# Editing a minibinder against a Pseudomonas SRPBCC family protein

The target is an SRPBCC family protein from Pseudomonas. Its binding site lies along a helix and the neighboring loops and strands, where hydrophobic side chains are bordered by acidic and polar ones.

Target sequence: MTNAYASIKIDVDADQIWQLMGGFGSLPDWLPFVVESQLSEGGRVRHLKDIEGNVIIERLLSFNEAEKSYRYTIIEGPAPIKDYDSTLRVLTDVSGKSAKVEWFCTFTATHISQAEAESLFTQFYQDGLTALKQAVEAR

Starting design, a 73-residue minibinder: DEEEEEEEEEIQARKAFLIFMIIAARALIRQIERSGGGDPKSEQLLEKLRSRMKILQDLLEELEEEERERERN

Backbone model:
């Protein structure tokens, strides 16, 4: 079993972050890797395109507005993995004026080592959370 | 030959991950450049990302050369 985890602190309240991050179709609004997202199946599936036009299809596994969290899996994508289970969530800091965003997953890597896969996904999550912070703070 | 097939699948999987990371890095670089990065913080991030992307591109080229050598043999 392979896992990746990244987090970032953003000096705005959690509601402001969630307004941008919490829509299952909102990746193009903050993740520069994704330029297009179209929802299907009642909003439970997102059809993504990256900046090179590659297709990634993901399915929502659970959504919790009160906890500012959602989980999802990959149905189709370029990475050689399976059983991908990923969570994005926002945690309010003690002060209530800043928040921590966590992005983490578990998966099975196919044809590559566990350590290599963990490193690559952790780096991807770190870069994505950096972009989220920049997008939130530019508002 | 199951061993040879598995080695080819490993090469393709590593290429897929490297390509994924290169694309992700390039996307962030483009966003920072479009935002008019000229302040020291943005320039430090750009330098870090460009260096990382070069490392990833060099690794990808190495894998592609290895693949070409295996096809000749």
């Amino acid at each position: 079993m392979t896992n990746a985890y990244a987090s970032i602190k953003i000096d705005v309240d959690a509601d402001q972050i969630w307004q941008l991050m919490g829509g299952f179709g909102s990746l193009p609004d903050w993740l520069p890797f994704v330029v297009e997202s179209q929802l299907s199946e009642g909003g439970r599936v997102r059809h993504l395109k990256d900046i090179e036009g590659n297709v990634i299809i993901e399915r929502l596994l659970s959504f919790n507005e009160a906890e500012k969290s959602y989980r999802y899996t990959i149905i189709e994508g370029p990475a050689p993995i399976k059983d991908y289970d990923s969570t994005l969530r926002v945690l309010t800091d003690v002060s209530g004026k800043s928040a921590k965003v966590e992005w983490f997953c578990t998966f099975t890597a196919t044809h590559i080592s566990q350590a290599e896969a963990e490193s690559l996904f952790t780096q991807f999550y770190q870069d994505g959370l950096t972009a989220l912070k920049q997008a939130v703070e530019a508002r | 030959d199951e061993e040879e097939e598995e080695e080819e699948e490993e090469i393709q999987a590593r290429k897929a991950f490297l390509i994924f990371m290169i694309i992700a890095a390039r996307a962030l670089i483009r966003q920072i450049e479009r935002s008019g990065g000229g302040d020291p913080k943005s320039e430090q991030l750009l330098e870090k990302l460009r260096s990382r992307m070069k490392i990833l591109q060099d690794l990808l080229e190495e894998l592609e050369e290895e693949e070409r050598e295996r096809e000749r043999n």

The binder's first helix lays F17, F20 and M21 against a hydrophobic patch that includes target F33, L120, F121 and F124. Binder R14 and R26 form salt bridges with target E116 and E52, while R52, on the second helix, pairs with target D127.

All structures and binding effects here are model predictions, so experiments might show something different.

## R26S

R26S ranks about level with the starting design and is not kept. The binder's arginine on the first helix pairs with target E52, whereas serine only grazes target I51. The salt bridge appears dispensable, perhaps because water competes well for exposed charges.

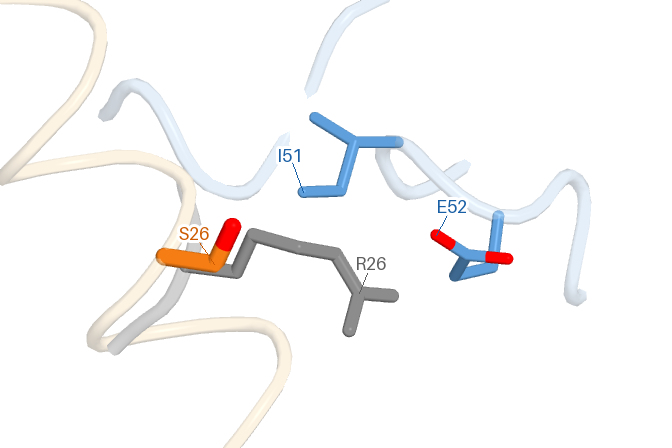
R26S near target I51 and E52, with the old side chain in gray, the new one in orange and target residues in blue. Only one of the repeated predictions is pictured each time, with dashes for its possible hydrogen bonds; only those that persist from model to model count as bonds in the text.

## L28W and R52Y

Together, L28W and R52Y score below the starting design. Binder L28 originally rests against target D127 and A131, and binder R52 bridges to D127, but the variant cannot be placed reliably. Tryptophan's bulk or the lost charge could be responsible, and both edits are dropped.

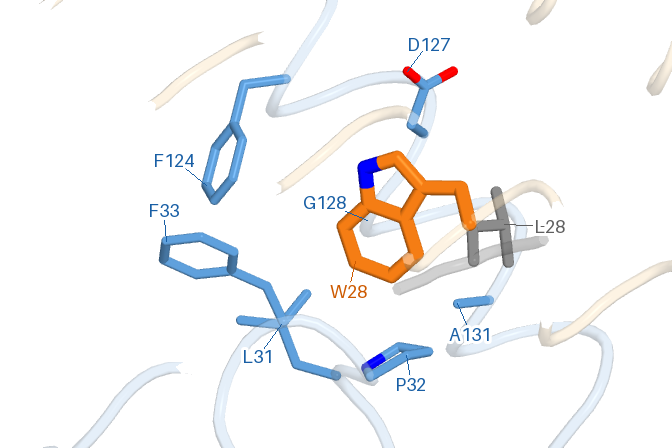
L28W among target residues including P32, F33, F124, D127 and A131.

## R52L

On its own, R52L is predicted to diminish binding sharply and is discarded. Leucine cannot replace arginine's salt bridge to target D127, and the binder's placement again becomes uncertain. This suggests that the charge pair anchors the second helix.

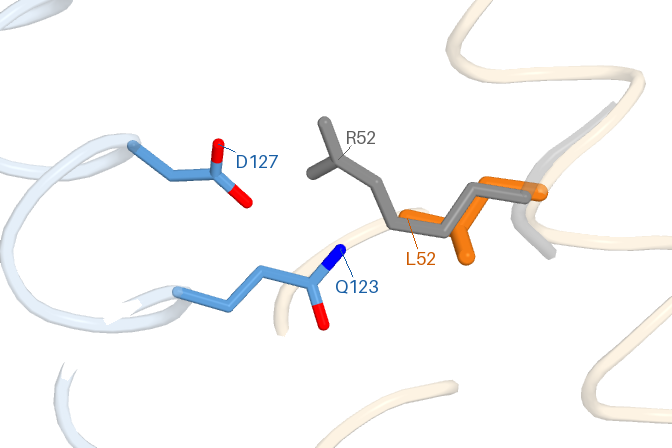
R52L near target Q123 and D127, with the variant laid onto the earlier design's pose.

## L18Y

L18Y outperforms the starting design by a wide margin in silico and becomes the best design so far. Leucine at this first-helix position makes no consistent contact. Tyrosine reaches target L120 and E116 and hydrogen-bonds to the latter, while binder F20 gains contact with target P78. A ring tipped with a hydroxyl seems well suited to a spot where hydrophobic surface meets an acid.

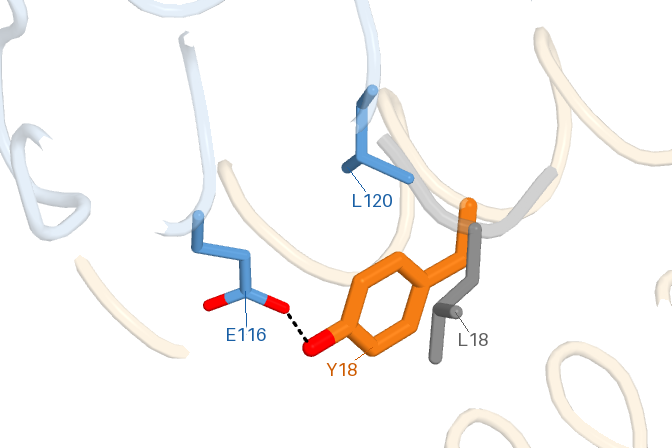
L18Y beside target E116 and L120.

## E10A, I23T and L28Q

Combining E10A, I23T and L28Q is predicted to boost binding, and all three are carried forward. On the binder's first helix, A10 still touches target H111, and T23 keeps target F33 and I51 but leaves E52. Binder Q28 adds a hydrogen bond to the backbone of target D127, which leucine's side chain cannot make.

On the second helix, L45 and L49 now meet target T130 and D127, and R52 moves its hydrogen bond from target Q123 to Q126. A better-seated second helix may explain the gain, but no single edit can be credited.

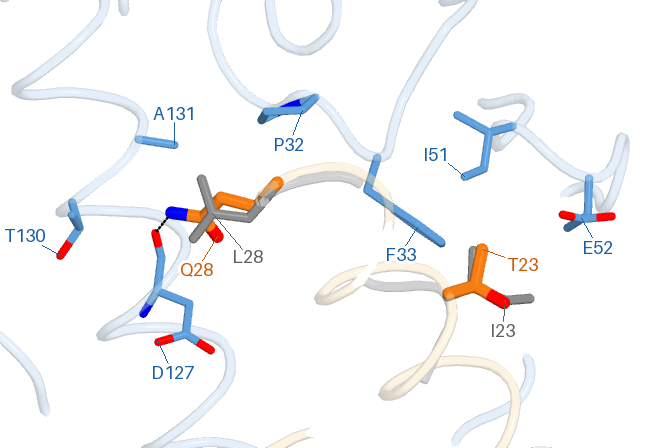
I23T and L28Q with target residues including P32, F33, I51, E52 and D127.

## A10Y, A16L and Q31M

The variant with A10Y, A16L and Q31M ranks worse than the best design so far and is set aside. Binder Y10 stays on target H111, L16 reaches target P80 where alanine only brushed P78, and M31 touches target A131 as well as P32. However, binder L45 and L49 lose their contacts, and F20 leaves target I56. The larger side chains may add local contact at the expense of the overall fit.

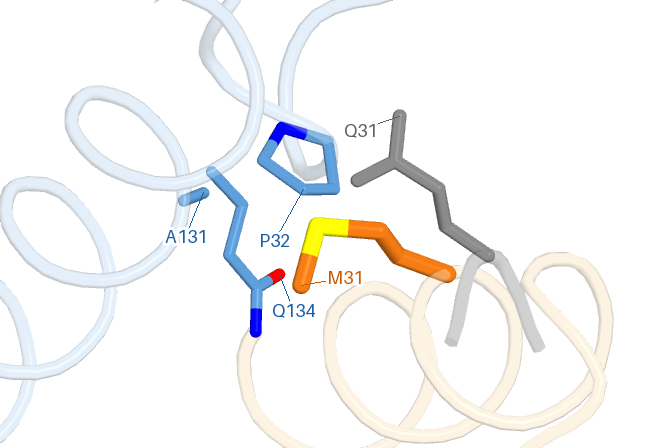
Q31M near target P32, A131 and Q134.

## L45A and R52K

With L45A and R52K, the design underperforms in silico, so neither is retained. Alanine loses leucine's contact with target T130. Lysine preserves the salt bridge to target D127 but lacks arginine's hydrogen bond to Q126, and binder L49 also pulls away. Either edit could loosen the second helix, and keeping the charge is not enough in this pair.

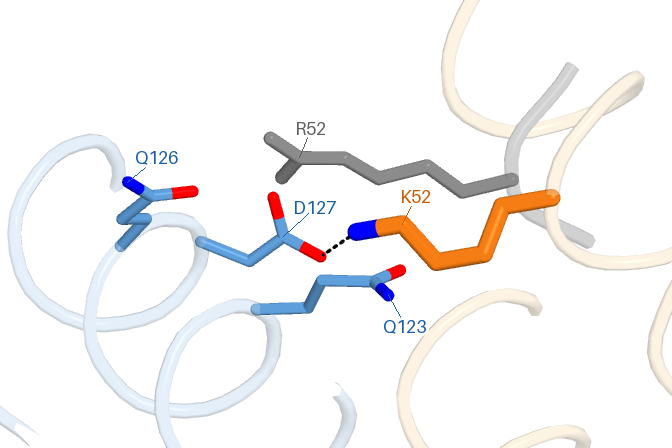
R52K beside target Q123, Q126 and D127.

## E6L and T23S

E6L with T23S leaves predicted binding essentially unchanged, and the pair is not adopted. Binder position 6 goes from skimming target H111 to having no lasting contact. Serine, a methyl group smaller than threonine, only brushes target F33, I51 and E52. Close packing at binder position 23 therefore seems optional.

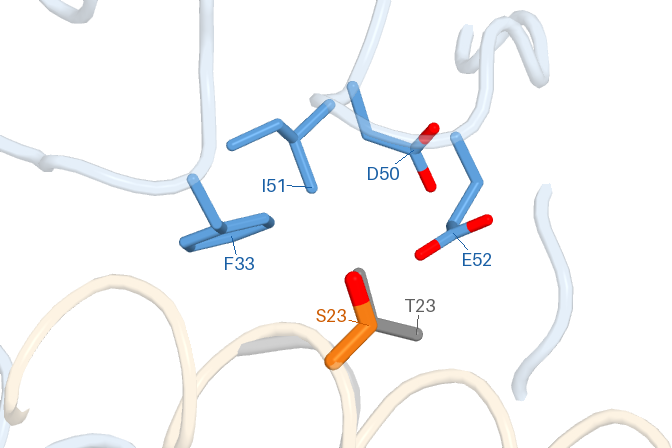
T23S near target F33, D50, I51 and E52.

## E9L and T23V

The pairing of E9L and T23V scores below the best design so far and is dropped. Leucine sits more firmly on target H111 than glutamate did, and valine adds target E52 to threonine's contacts. Meanwhile, binder F20, A27 and L49 lose target I56, F33 and D127, respectively. These losses may outweigh the gains, though either edit could cause them.

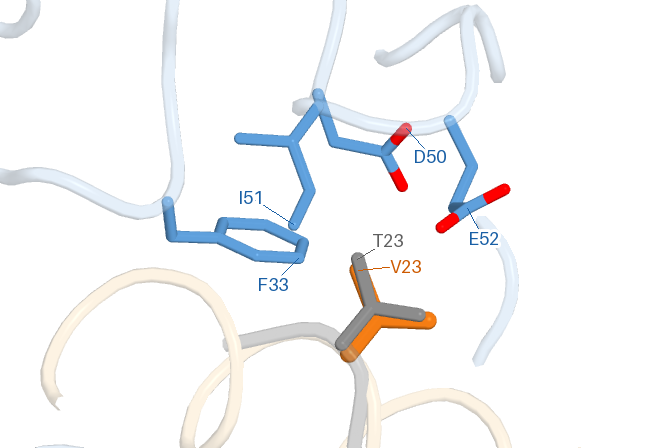
T23V near target F33, D50, I51 and E52.

## A13R and Q28K

A13R and Q28K together rank far worse and are discarded. Beforehand, binder A13 sits against target H111 and Q28 bonds to the backbone of target D127. Afterward, no dependable binding arrangement emerges. Arginine may crowd a space suited to alanine, or lysine may be a poor substitute for the amide.

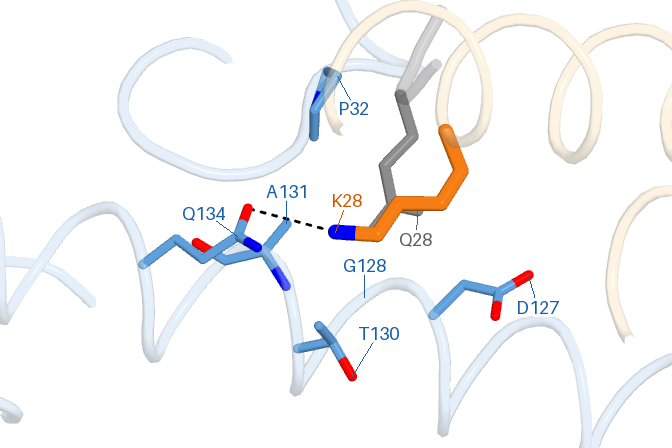
Q28K among target residues including P32, D127, T130, A131 and Q134.

## Q31N

Q31N scores on a par with the best design so far, which stays as it is. The shorter amide keeps contact with target P32 and adds a hydrogen bond to Q134. Binder Q28 loses its hold on target D127, however, and L45 leaves target T130, so the changes may cancel.

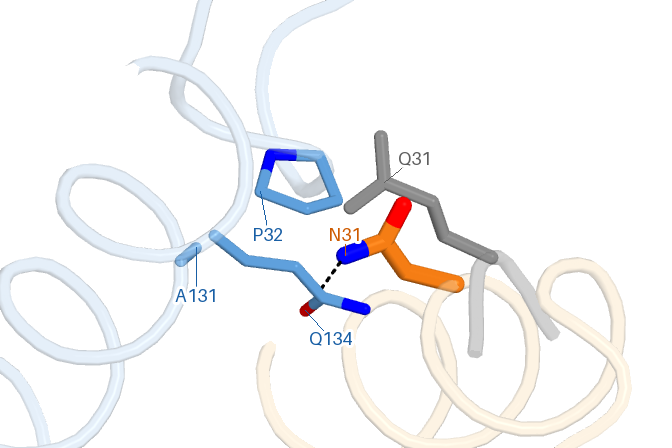
Q31N beside target P32, A131 and Q134.

## L49F

L49F makes little difference to the ranking and is not kept. On the second helix, phenylalanine lies against target D127 just as leucine does, while binder R52 switches its hydrogen bond from target Q126 to Q123. The ring finds no new partner, which may be why its size brings no benefit.

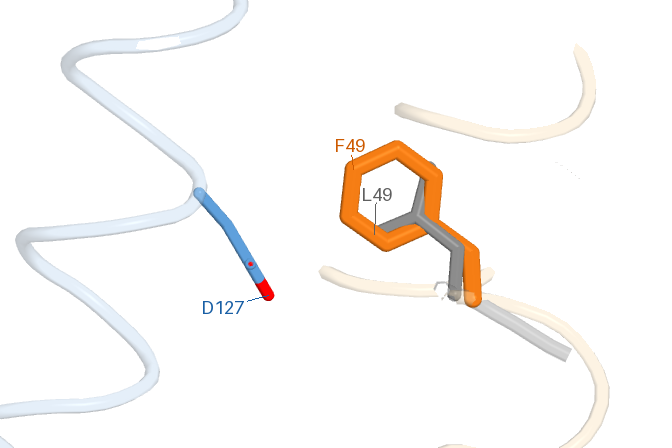
L49F next to target D127.

## L56Y

L56Y is predicted to diminish binding and is left behind. Tyrosine on the second helix turns a glancing contact with target L120 into a firm one. Yet binder Y18 loses its packing against target E116, A13 leaves target H111, and F20 leaves target I56. The ring may nudge the first helix out of its preferred position.

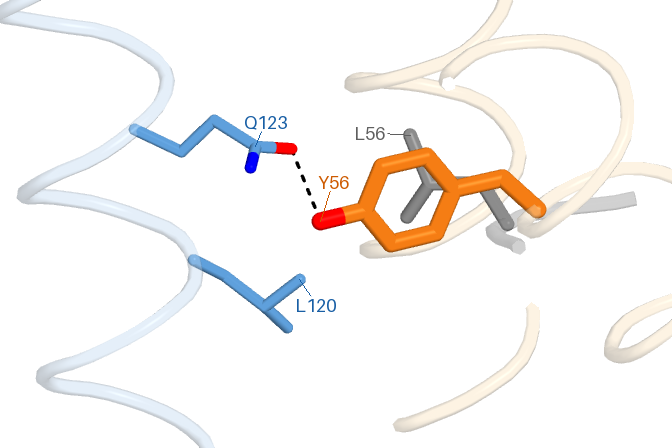
L56Y near target L120 and Q123.

## Y18F

Y18F ranks worse, so tyrosine stays. Phenylalanine still covers target E116 and L120 but cannot hydrogen-bond to E116, and binder L49 loses target D127. Since only the hydroxyl is removed, its bond probably supplies part of tyrosine's advantage.

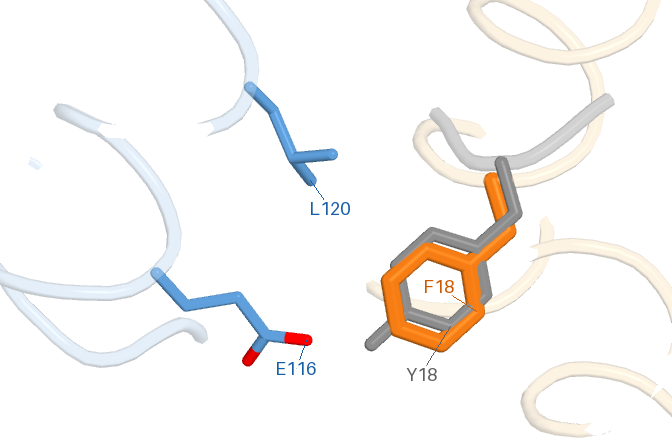
Y18F beside target E116 and L120.

## M21R

The M21R variant underperforms in silico and is not adopted. Methionine lies against target L120 and F124, whereas arginine keeps only L120. The binder shifts, with F17 losing target A79 and F121, and Y18 losing its bond to target E116. A charge seems poorly suited to this hydrophobic patch.

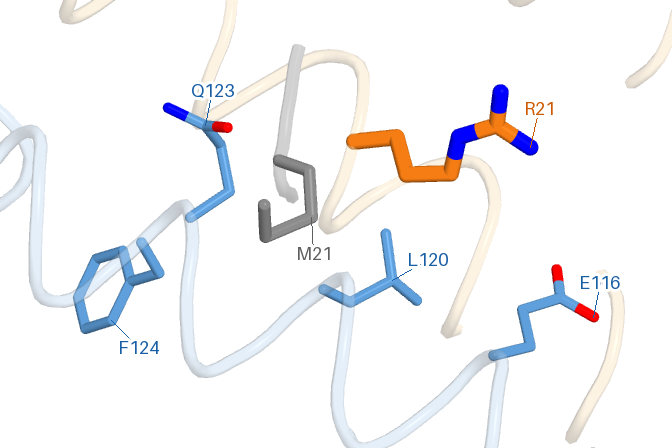
M21R among target E116, L120, Q123 and F124.

## Y18R

Y18R scores far below the best design so far and is dropped. Arginine forms a salt bridge with target E116 but gives up tyrosine's packing against E116 and L120. Binder F20, L45 and L49 lose contacts too. A charge pair apparently cannot replace the ring and hydroxyl together.

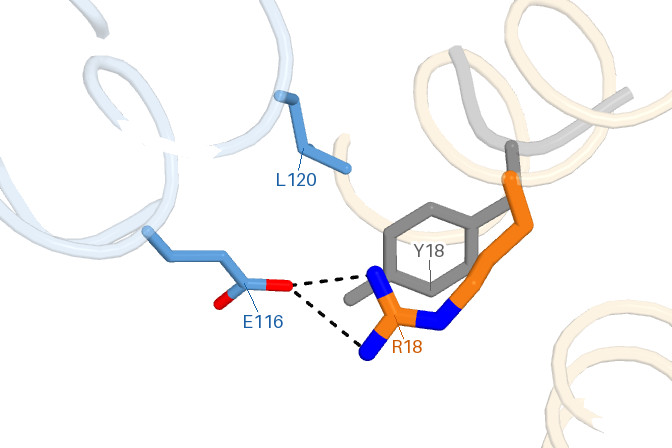
Y18R beside target E116 and L120.

## A16K and L45I

A16K with L45I is predicted to boost binding, making this the best design so far. Lysine's long side chain settles against target P78, which alanine only grazed, and isoleucine maintains leucine's contact with target T130. Binder Q28 gains target P32, although T23, A24 and A27 each give up some contact. Fuller coverage of P78 is a plausible benefit, but the edits are not tested separately.

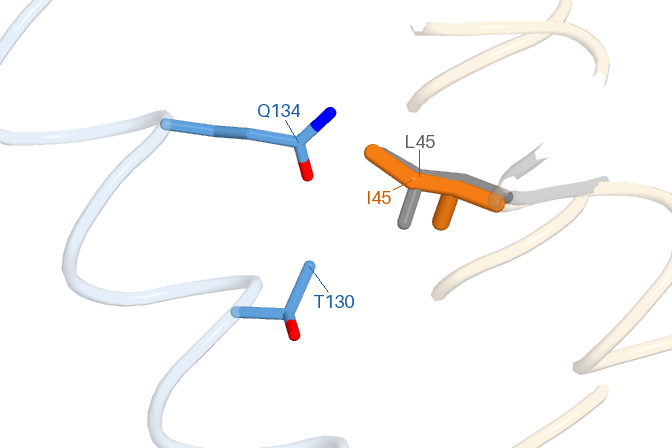
L45I near target T130 and Q134.

## M21Y

M21Y ranks far worse, and methionine is retained. Tyrosine keeps target L120 and F124, adds Q123, and hydrogen-bonds to D127 and the backbone of Q123 and F124. These richer contacts do not explain the drop. One possibility is that the rigid ring and its hydroxyl fit less comfortably than flexible, nonpolar methionine.

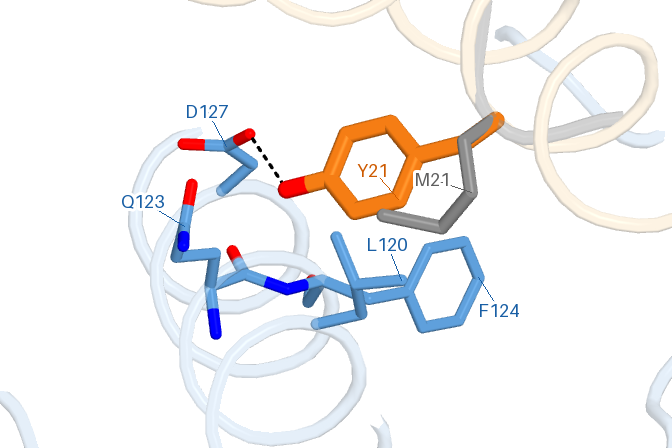
M21Y among target L120, Q123, F124 and D127.

## S42D and L56Y

Paired, S42D and L56Y underperform heavily in silico and are discarded. Aspartate hydrogen-bonds to target Q134, where serine had no stable contact. Tyrosine again improves on leucine's faint contact with target L120 and now bonds to Q123, while binder F20 again loses target I56. The earlier L56Y result makes tyrosine a suspect, but the contacts do not account for so large a decline.

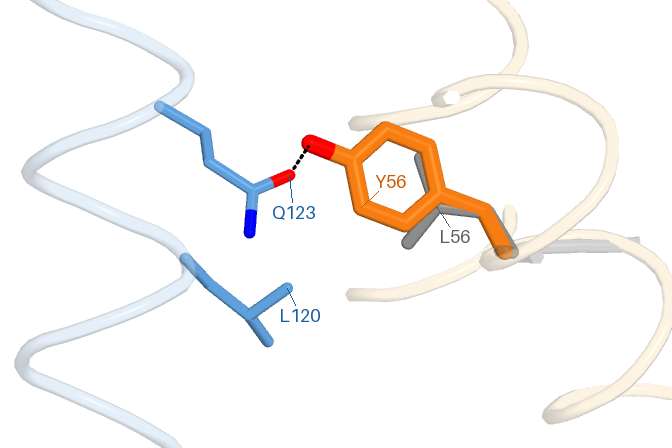
L56Y near target L120 and Q123.

## The final design

The overall best carries E10A, A16K, L18Y, I23T, L28Q and L45I. It ranks far better than the start, and its interface is predicted with confidence.

Final sequence: DEEEEEEEEAIQARKKFYIFMITAARAQIRQIERSGGGDPKSEQILEKLRSRMKILQDLLEELEEEERERERN

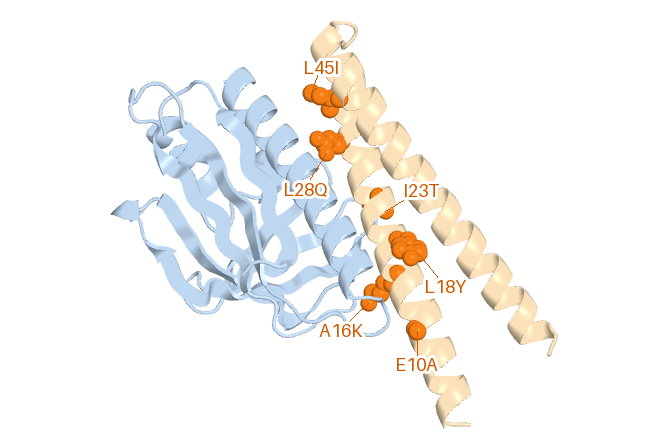
The whole final complex, with the target in pale blue, the binder in pale orange and side chains that differ from the start as orange spheres.

## What this target wants from a binder

The predictions favor a hydrophobic center on the first helix. Binder F17 and F20, never edited here, cover target P78 through P80, F33, L120, F121 and F124. Beside them, methionine is preferred to arginine or tyrosine at position 21. The clearest single gain is tyrosine at binder position 18, with its ring against target L120 and its hydroxyl bonded to E116.

Around target D127, the predictions favor binder R52 for the salt bridge and, less certainly, Q28 for a backbone hydrogen bond. Binder K16 against target P78 and I45 against target T130 are supported only as a pair. Binder positions 23, 26, 31 and 49 tolerate some change.

The edits to avoid, by these predictions, are those that remove the charge at binder position 52, strip the ring or hydroxyl from 18, or put a charge at 21 or a tyrosine at 21 or 56. Added contacts alone are a poor guide to predicted binding, so each edit needs judging by the fit of both helices.